Target, muconolactone delta-isomerase: MNCIQAILTIDIDNLPANFQEIIKEEQAKIAQWKEEGILENFFLRQSKNGAVIIFKNVSQEQVETHMTTLPLYPLRKSIEYFPLIKQF

Starting nanobody binder, numbered sequentially: QVQLVESGGGVVQPGRSLRLSCAASGFISSIGVMGWYRQAPGKQRELVASILINSGTANYADSVKGRFTISRDNSKNTMYLQMNSLKPEDTAVYYCAKADHVYRAVNYDYWGQGTQVTVSS

The predicted pose of the binder on its target:
Amino acid sequence: MNCIQAILTIDIDNLPANFQEIIKEEQAKIAQWKEEGILENFFLRQSKNGAVIIFKNVSQEQVETHMTTLPLYPLRKSIEYFPLIKQF
Amino acid sequence: QVQLVESGGGVVQPGRSLRLSCAASGFISSIGVMGWYRQAPGKQRELVASILINSGTANYADSVKGRFTISRDNSKNTMYLQMNSLKPEDTAVYYCAKADHVYRAVNYDYWGQGTQVTVSS
Repeated sequence: MNCIQAILTIDIDNLPANFQEIIKEEQAKIAQWKEEGILENFFLRQSKNGAVIIFKNVSQEQVETHMTTLPLYPLRKSIEYFPLIKQF
Repeated sequence: QVQLVESGGGVVQPGRSLRLSCAASGFISSIGVMGWYRQAPGKQRELVASILINSGTANYADSVKGRFTISRDNSKNTMYLQMNSLKPEDTAVYYCAKADHVYRAVNYDYWGQGTQVTVSS
């Protein structure tokens, strides 16, 4: 199965006052992707400042568009994309 | 593991002040949120105040705005709650809590044991 890995790093030095509300909305967006069947896995990074999101059933161009809809997208420091072939 | 220990509770008369401390030990992330919650007998636990660790931005419950102040001392890994103009309705067990990840800023990973605050004449 072909997947797209998105590695998201958040700019923790510039968190806005409404950050807790942004996180509530982010969690809802992630849950929506799971319900839509495009989320393979969601990991919190041990660095404490980001996530790894594994997408399925979508192209990298579609993943890039989906990532722009995240509430945390404006607070990003970086996003890296890696096409993957799932073995198991 | 993070451990949180509250202190500074006690019995005081209405109108007086108390300062609560929450000492954090173990591996302490510089990311996330810390908060104070309280629970009176027979009531649900409620948020009192929270603080974003990186920015120092604070949020308060309406019932304590203007009377309570949350702060941190980063050098000692300690959070404080300055409680002024205390009222009988502030009587509760006060708990500190910490979330240790940017994505868990509304979920708390660690809780202290609680410290009793009693406001009575």

Every structure and binding outcome here is a computational prediction, not a measurement.

## Step 1

How do V102F and Y103H, in the binder's CDR3, affect binding?

Prediction: The variant is expected to be a much weaker binder than the start. Binder V102 touches target F19 and N49, while Y103 lies against F42, L44 and L72 and hydrogen-bonds to E26. Histidine may fill that largely hydrophobic site poorly, but the variant cannot be placed reliably, and this step cannot separate the changes.

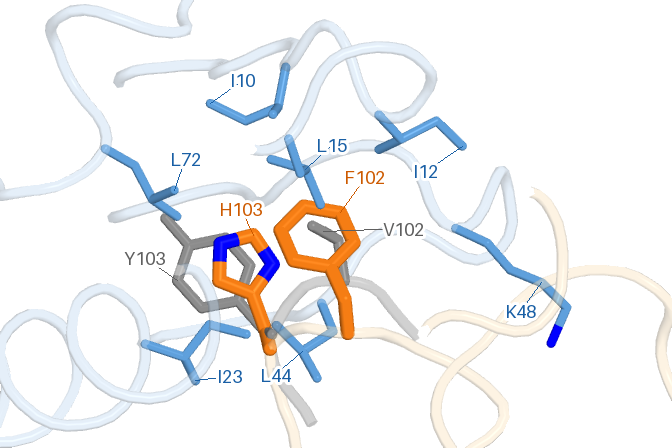
V102F and Y103H near target I23, L44 and L72, with old side chains gray, new ones orange and target residues blue. Here and below, any dashes link polar atoms that lie close in one sampled model; only those that persist from model to model count as bonds in the text.

## Step 2

What does N54M do in the starting binder's CDR2?

Prediction: A weaker binder is expected. N54 rests against target I12 and hydrogen-bonds to its backbone, whereas methionine only grazes target D13. Losing the amide that makes this bond probably explains the cost.

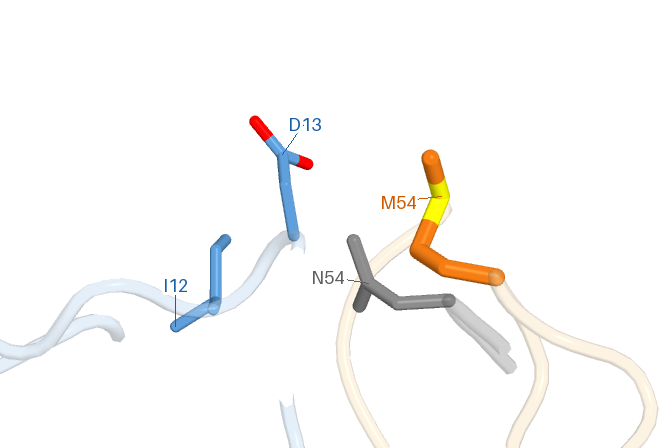
N54M beside target I12 and D13.

## Step 3

How does the starting binder fare with S29Q in CDR1 and S55M in CDR2?

Prediction: It is expected to be a weaker binder. Neither serine makes much contact, while Q29 meets target K48 and M55 reaches target D13, N14 and L15. However, binder N54 loses its packing against target I12, so the added contact may come at a neighbor's expense.

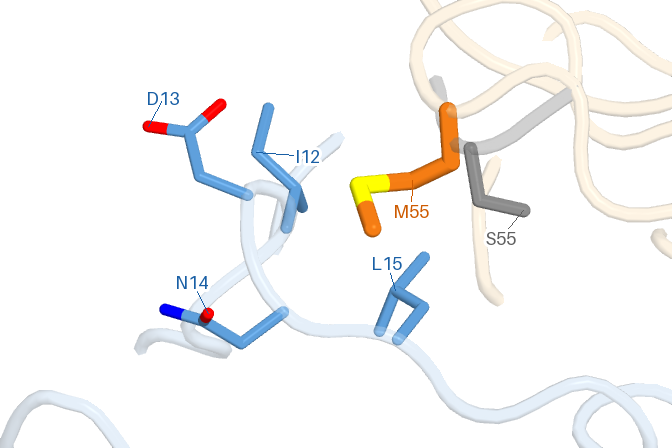
S55M with target I12, D13, N14 and L15.

## Step 4

What if the binder takes L52W in CDR2 and A105L in CDR3?

Prediction: This pair is expected to give a much weaker binder than the start. L52 and A105 both touch target F19, and the A105 backbone hydrogen-bonds to target Q20. Larger side chains could crowd this helix, though no dependable model of the complex emerges to show it.

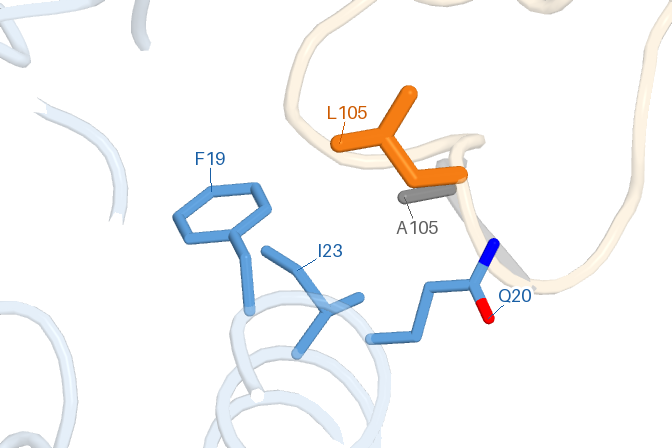
A105L near target F19, Q20 and I23.

## Step 5

What follows from H101W and V102Y in the starting binder's CDR3?

Prediction: A much weaker binder is expected. H101 sits against target L44 and K48 and hydrogen-bonds to the backbones of R45 and G50, while V102 shares a backbone hydrogen bond with target K48. Two larger rings may disrupt this close fit, but their placement is uncertain.

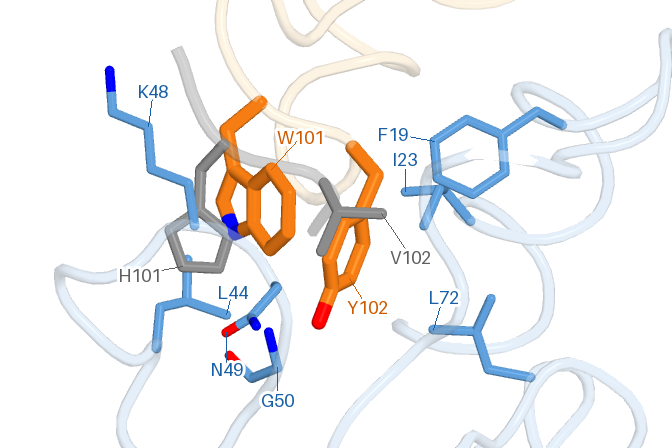
H101W and V102Y among target F19, L44, K48 and G50.

## Step 6

How do V102Q and R104M in CDR3 compare with the starting binder?

Prediction: The result is expected to be a much weaker binder. Originally V102 contacts target F19 and R104 leans on target L44; the variant has no trustworthy binding geometry. A polar amide may suit the hydrophobic surroundings of position 102 poorly, although R104M could also contribute.

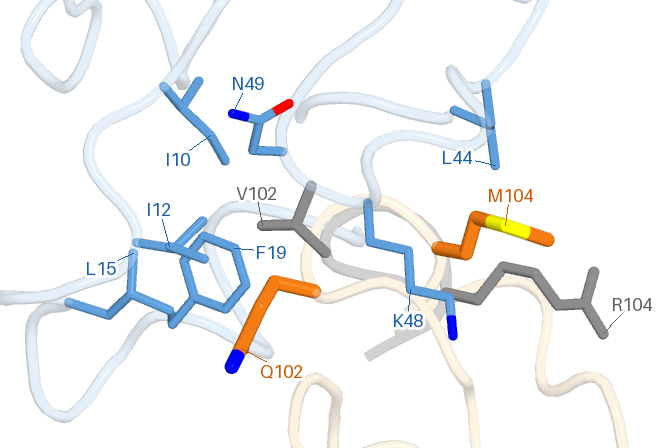
V102Q and R104M near target L15, F19 and L44.

## Step 7

What does V102F alone do to the starting binder?

Prediction: It is expected to be a stronger binder and becomes the best design so far. Where valine touches target F19 and N49, phenylalanine reaches I10, I12, L15, I23, N49 and L72, apparently filling a hydrophobic pocket. Binder S29 gains a hydrogen bond to target K48, though H101 and Y103 lose theirs to target R45 and E26. The result also implicates Y103H in step 1, at least alongside F102.

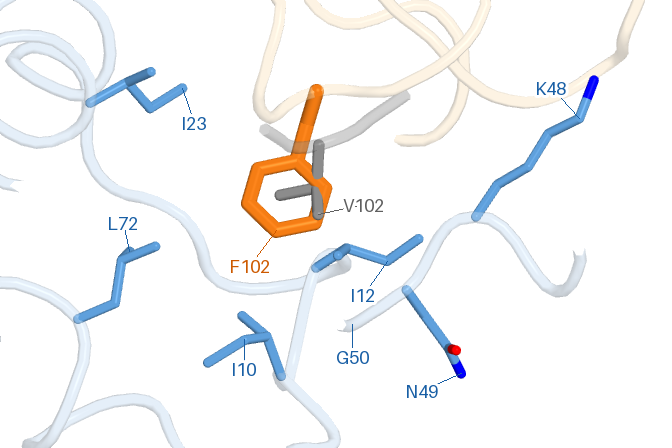
V102F among target I10, I12, I23 and L72.

## Step 8

With F102 carried forward, what is the effect of L52K in the binder's CDR2?

Prediction: The change is expected to make a much weaker binder. Leucine covers target L15 and F19, and with lysine the complex is no longer modelled with confidence. Burying a charge against these nonpolar side chains is the likely penalty.

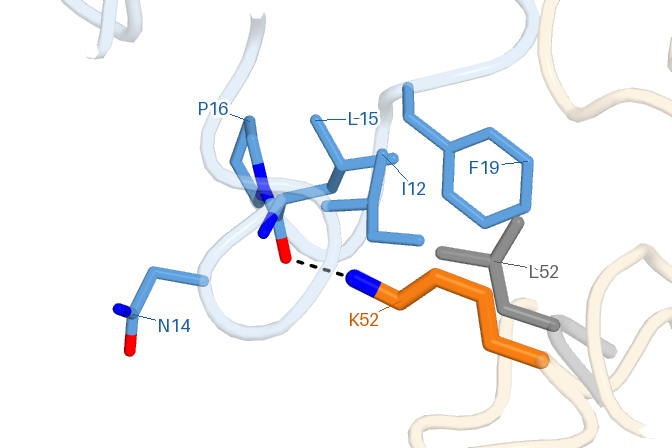
L52K beside target L15, P16 and F19.

## Step 9

How does the best design so far respond to N54Y and S55H in CDR2?

Prediction: It is expected to become a much weaker binder. N54 now hydrogen-bonds to target D13 as well as the I12 backbone, while S55 only brushes D13. The new contacts are unresolved, but tyrosine probably cannot reproduce the short amide's bonds, consistent with N54M.

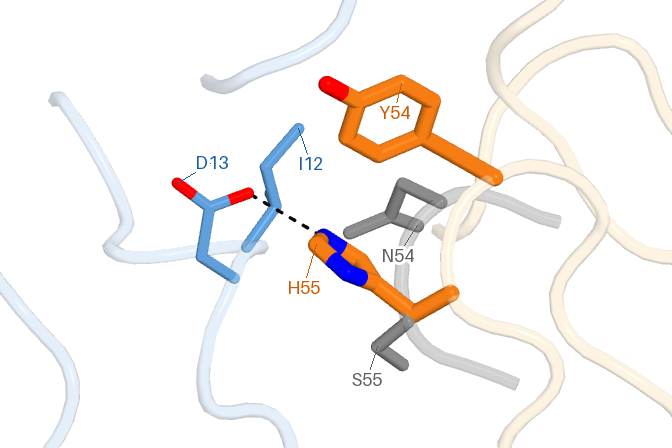
N54Y and S55H near target I12 and D13.

## Step 10

What about S50R and I51D, also in the binder's CDR2?

Prediction: A much weaker binder than the best design so far is expected. S50 hydrogen-bonds to target Q20, and I51 hardly meets target F19. The variant has no reliable placement. Arginine may be too long for the serine's space, and aspartate may destabilize a position that usually faces the nanobody's core.

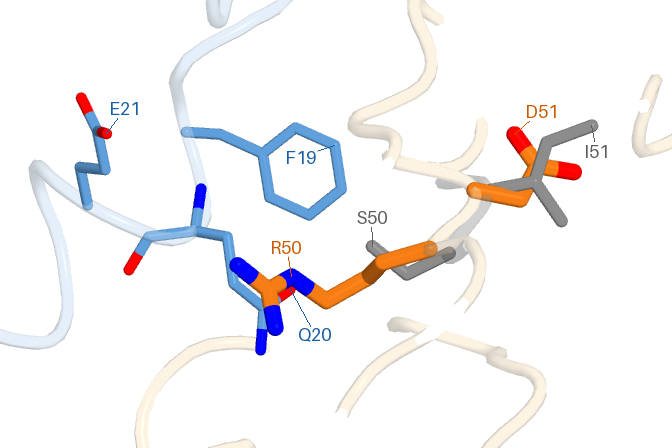
S50R and I51D laid onto the earlier design's pose, near target F19, Q20 and E21.

## Step 11

What comes of the binder changes I31V in CDR1 and S55T in CDR2?

Prediction: The pair is expected to give a stronger binder, and both changes are kept. V31 preserves isoleucine's contacts with target I12 and K48, while T55 settles against target D13, which serine only skims. Threonine's extra methyl may improve the fit, but neither change is tested alone.

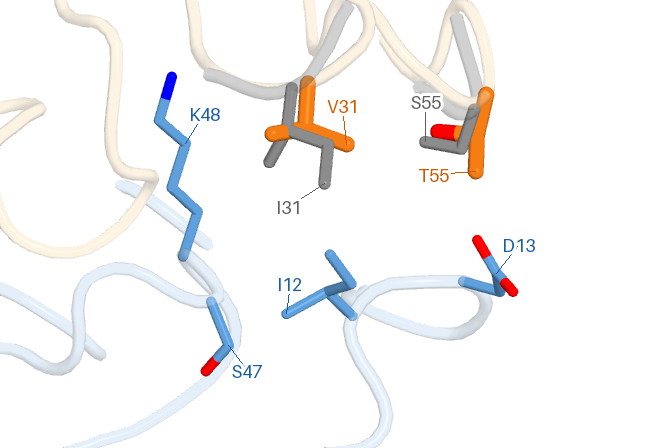
I31V and S55T with target I12, D13 and K48.

## Step 12

How do I28T in CDR1 and Y108M in CDR3 affect this updated binder?

Prediction: A stronger binder is expected, and both changes join the best design so far. Position 28 has no lasting target contact before or after, and M108 gives up tyrosine's hydrogen bond to target Q20 without replacing it. The contacts do not explain this gain.

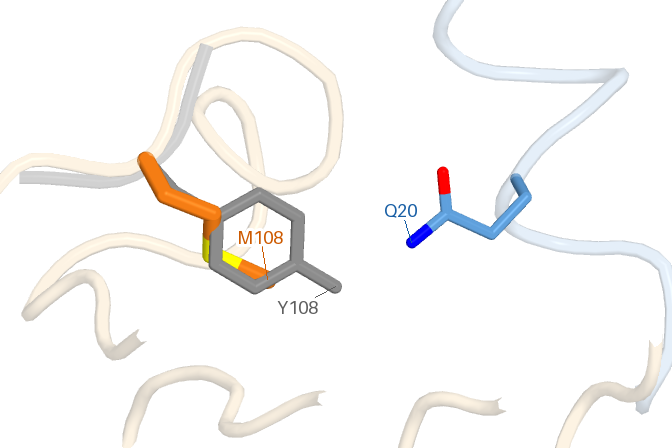
Y108M near target Q20.

## Step 13

Suppose the binder now takes V31E in CDR1 and A105N in CDR3: what happens?

Prediction: It is expected to be a much weaker binder. E31 keeps little of valine's contact with target I12 and K48. N105 hydrogen-bonds to target Q20 and Q27 but loses alanine's contact with F19, and binder V106 comes away from target I23 and K24. The new polar bonds seem not to repay the lost packing.

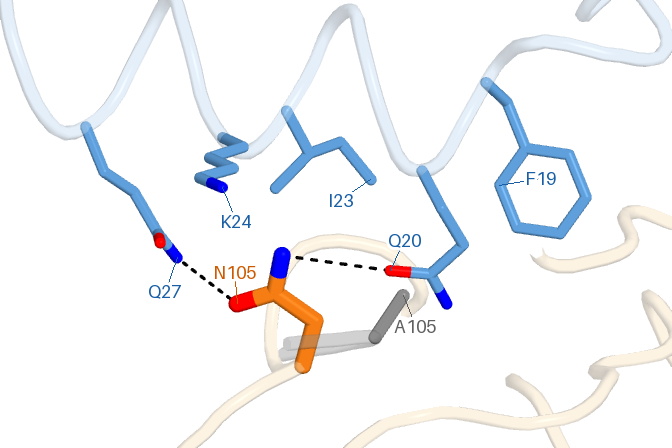
A105N along target F19, Q20, I23, K24 and Q27.

## Step 14

Where do T57I in CDR2 and F102L in CDR3 leave the binder?

Prediction: The variant is expected to be a much weaker binder than the best design so far. Position 57 touches target A17 either way. L102 retains target L15 and I23 but loses I10, I12, N49 and L72. An underfilled pocket is a plausible cause, though T57I may share the blame.

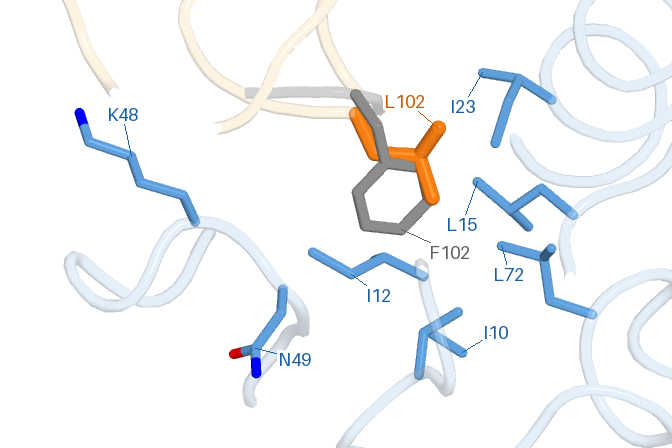
F102L among target I10, I12, L15, I23 and L72.

## Step 15

What if V31I and F102V return two binder positions to their starting residues?

Prediction: A weaker binder is expected, so V31 and F102 stay. I31 still meets target I12 and K48, but V102 keeps only L15 and I23 of the ring's target partners. Binder Y103 regains its hydrogen bond to target E26, apparently too little to compensate. This agrees with step 7.

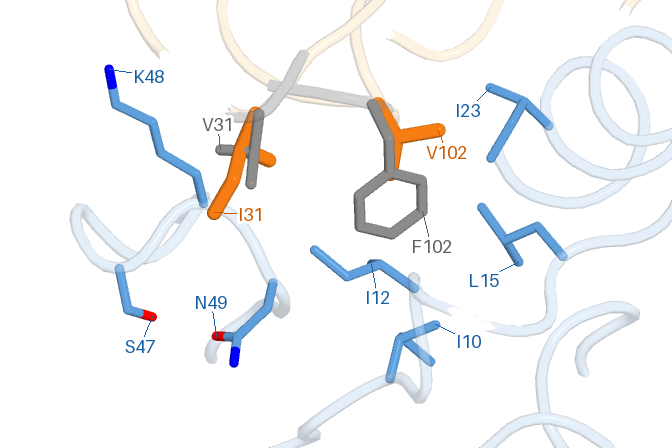
V31I and F102V near target I12, L15, I23 and K48.

## Step 16

How does N107T in CDR3 alter the best design so far?

Prediction: It is expected to be a weaker binder. N107 lightly touches target Q27, whereas threonine makes no persistent contact. Binder V106 picks up target Q27, but A105 loses target F19, suggesting that the cost comes from a shift in the loop.

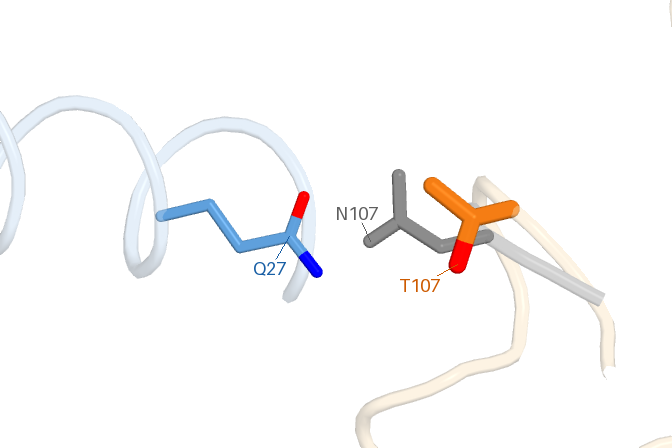
N107T beside target Q27.

## Step 17

What results from the binder changes N54Y in CDR2 and A105Y in CDR3?

Prediction: A much weaker binder is expected, and neither change is kept. No credible complex is modelled. Tyrosine removes the amide that bonds to target I12 and D13, and at position 105 it may crowd target F19 and Q20, where alanine sits close. Either effect could be responsible.

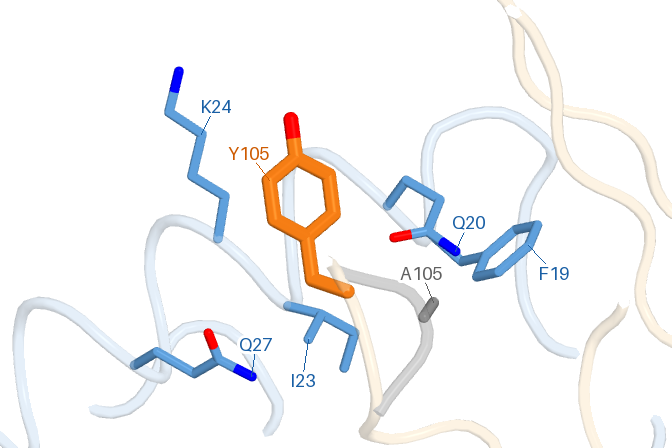
A105Y near target F19, Q20, I23 and Q27.

## Step 18

What do H101P and F102M do in the binder's CDR3?

Prediction: Together they are expected to make a much weaker binder than the best design so far. H101 contacts target L44 and K48 and bonds to the G50 backbone, while F102 occupies the hydrophobic pocket. The variant's position is uncertain, but proline lacks histidine's bonding groups and restricts the loop, and methionine lacks phenylalanine's broad ring.

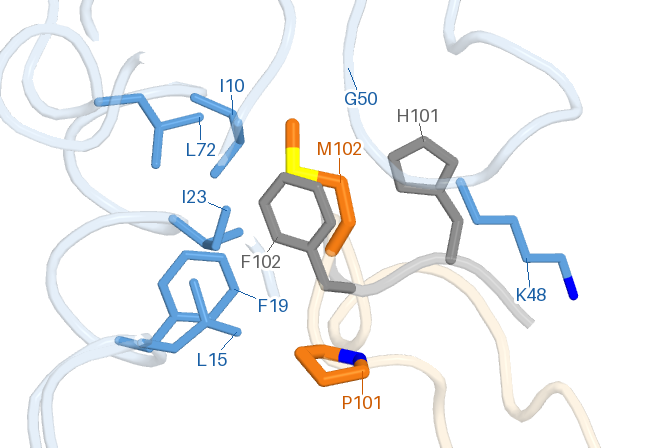
H101P and F102M among target I10, I23, K48, G50 and L72.

## What the predictions favor

The best design overall comes from step 12. It carries I28T, I31V, S55T, V102F and Y108M, and is expected to be a much stronger binder than the start, with a confidently modelled interface.

Final sequence: QVQLVESGGGVVQPGRSLRLSCAASGFTSSVGVMGWYRQAPGKQRELVASILINTGTANYADSVKGRFTISRDNSKNTMYLQMNSLKPEDTAVYYCAKADHFYRAVNMDYWGQGTQVTVSS

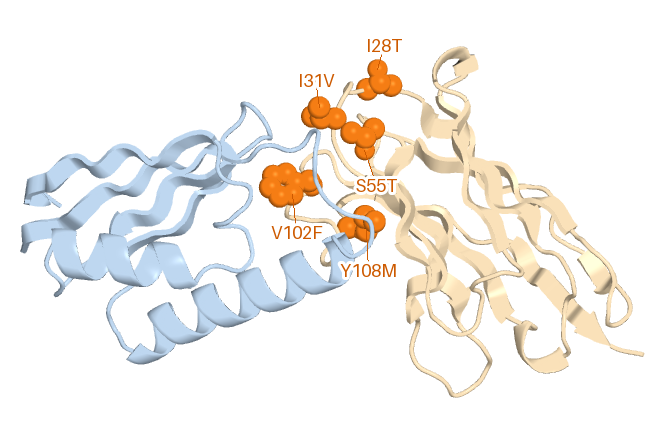
The final complex, with the target pale blue, the binder pale orange and side chains that differ from the start as orange spheres.

The predictions favor an aromatic center in the binder's CDR3. F102, the only gain traced to a single change, fills the pocket lined by target I10, I12, L15, I23 and L72. Beside it, Y103 lies against target E26, Q27, F42 and L44, and H101 bonds to the target backbone. Small A105 and nonpolar V106 fit along the target helix, with asparagine preferred to threonine at 107.

In CDR2, the models favor hydrophobic L52 over target L15 and F19, and short polar side chains for hydrogen bonds: S50 to target Q20, and N54 to target I12 and D13. Binder V31 with T55, and T28 with M108, are supported only as pairs.

The predictions argue against lysine at binder position 52, losing the amide at 54, and smaller or more polar residues at 102. Less directly, because the changes come in pairs, they also disfavor enlarging A105 and replacing H101 or Y103.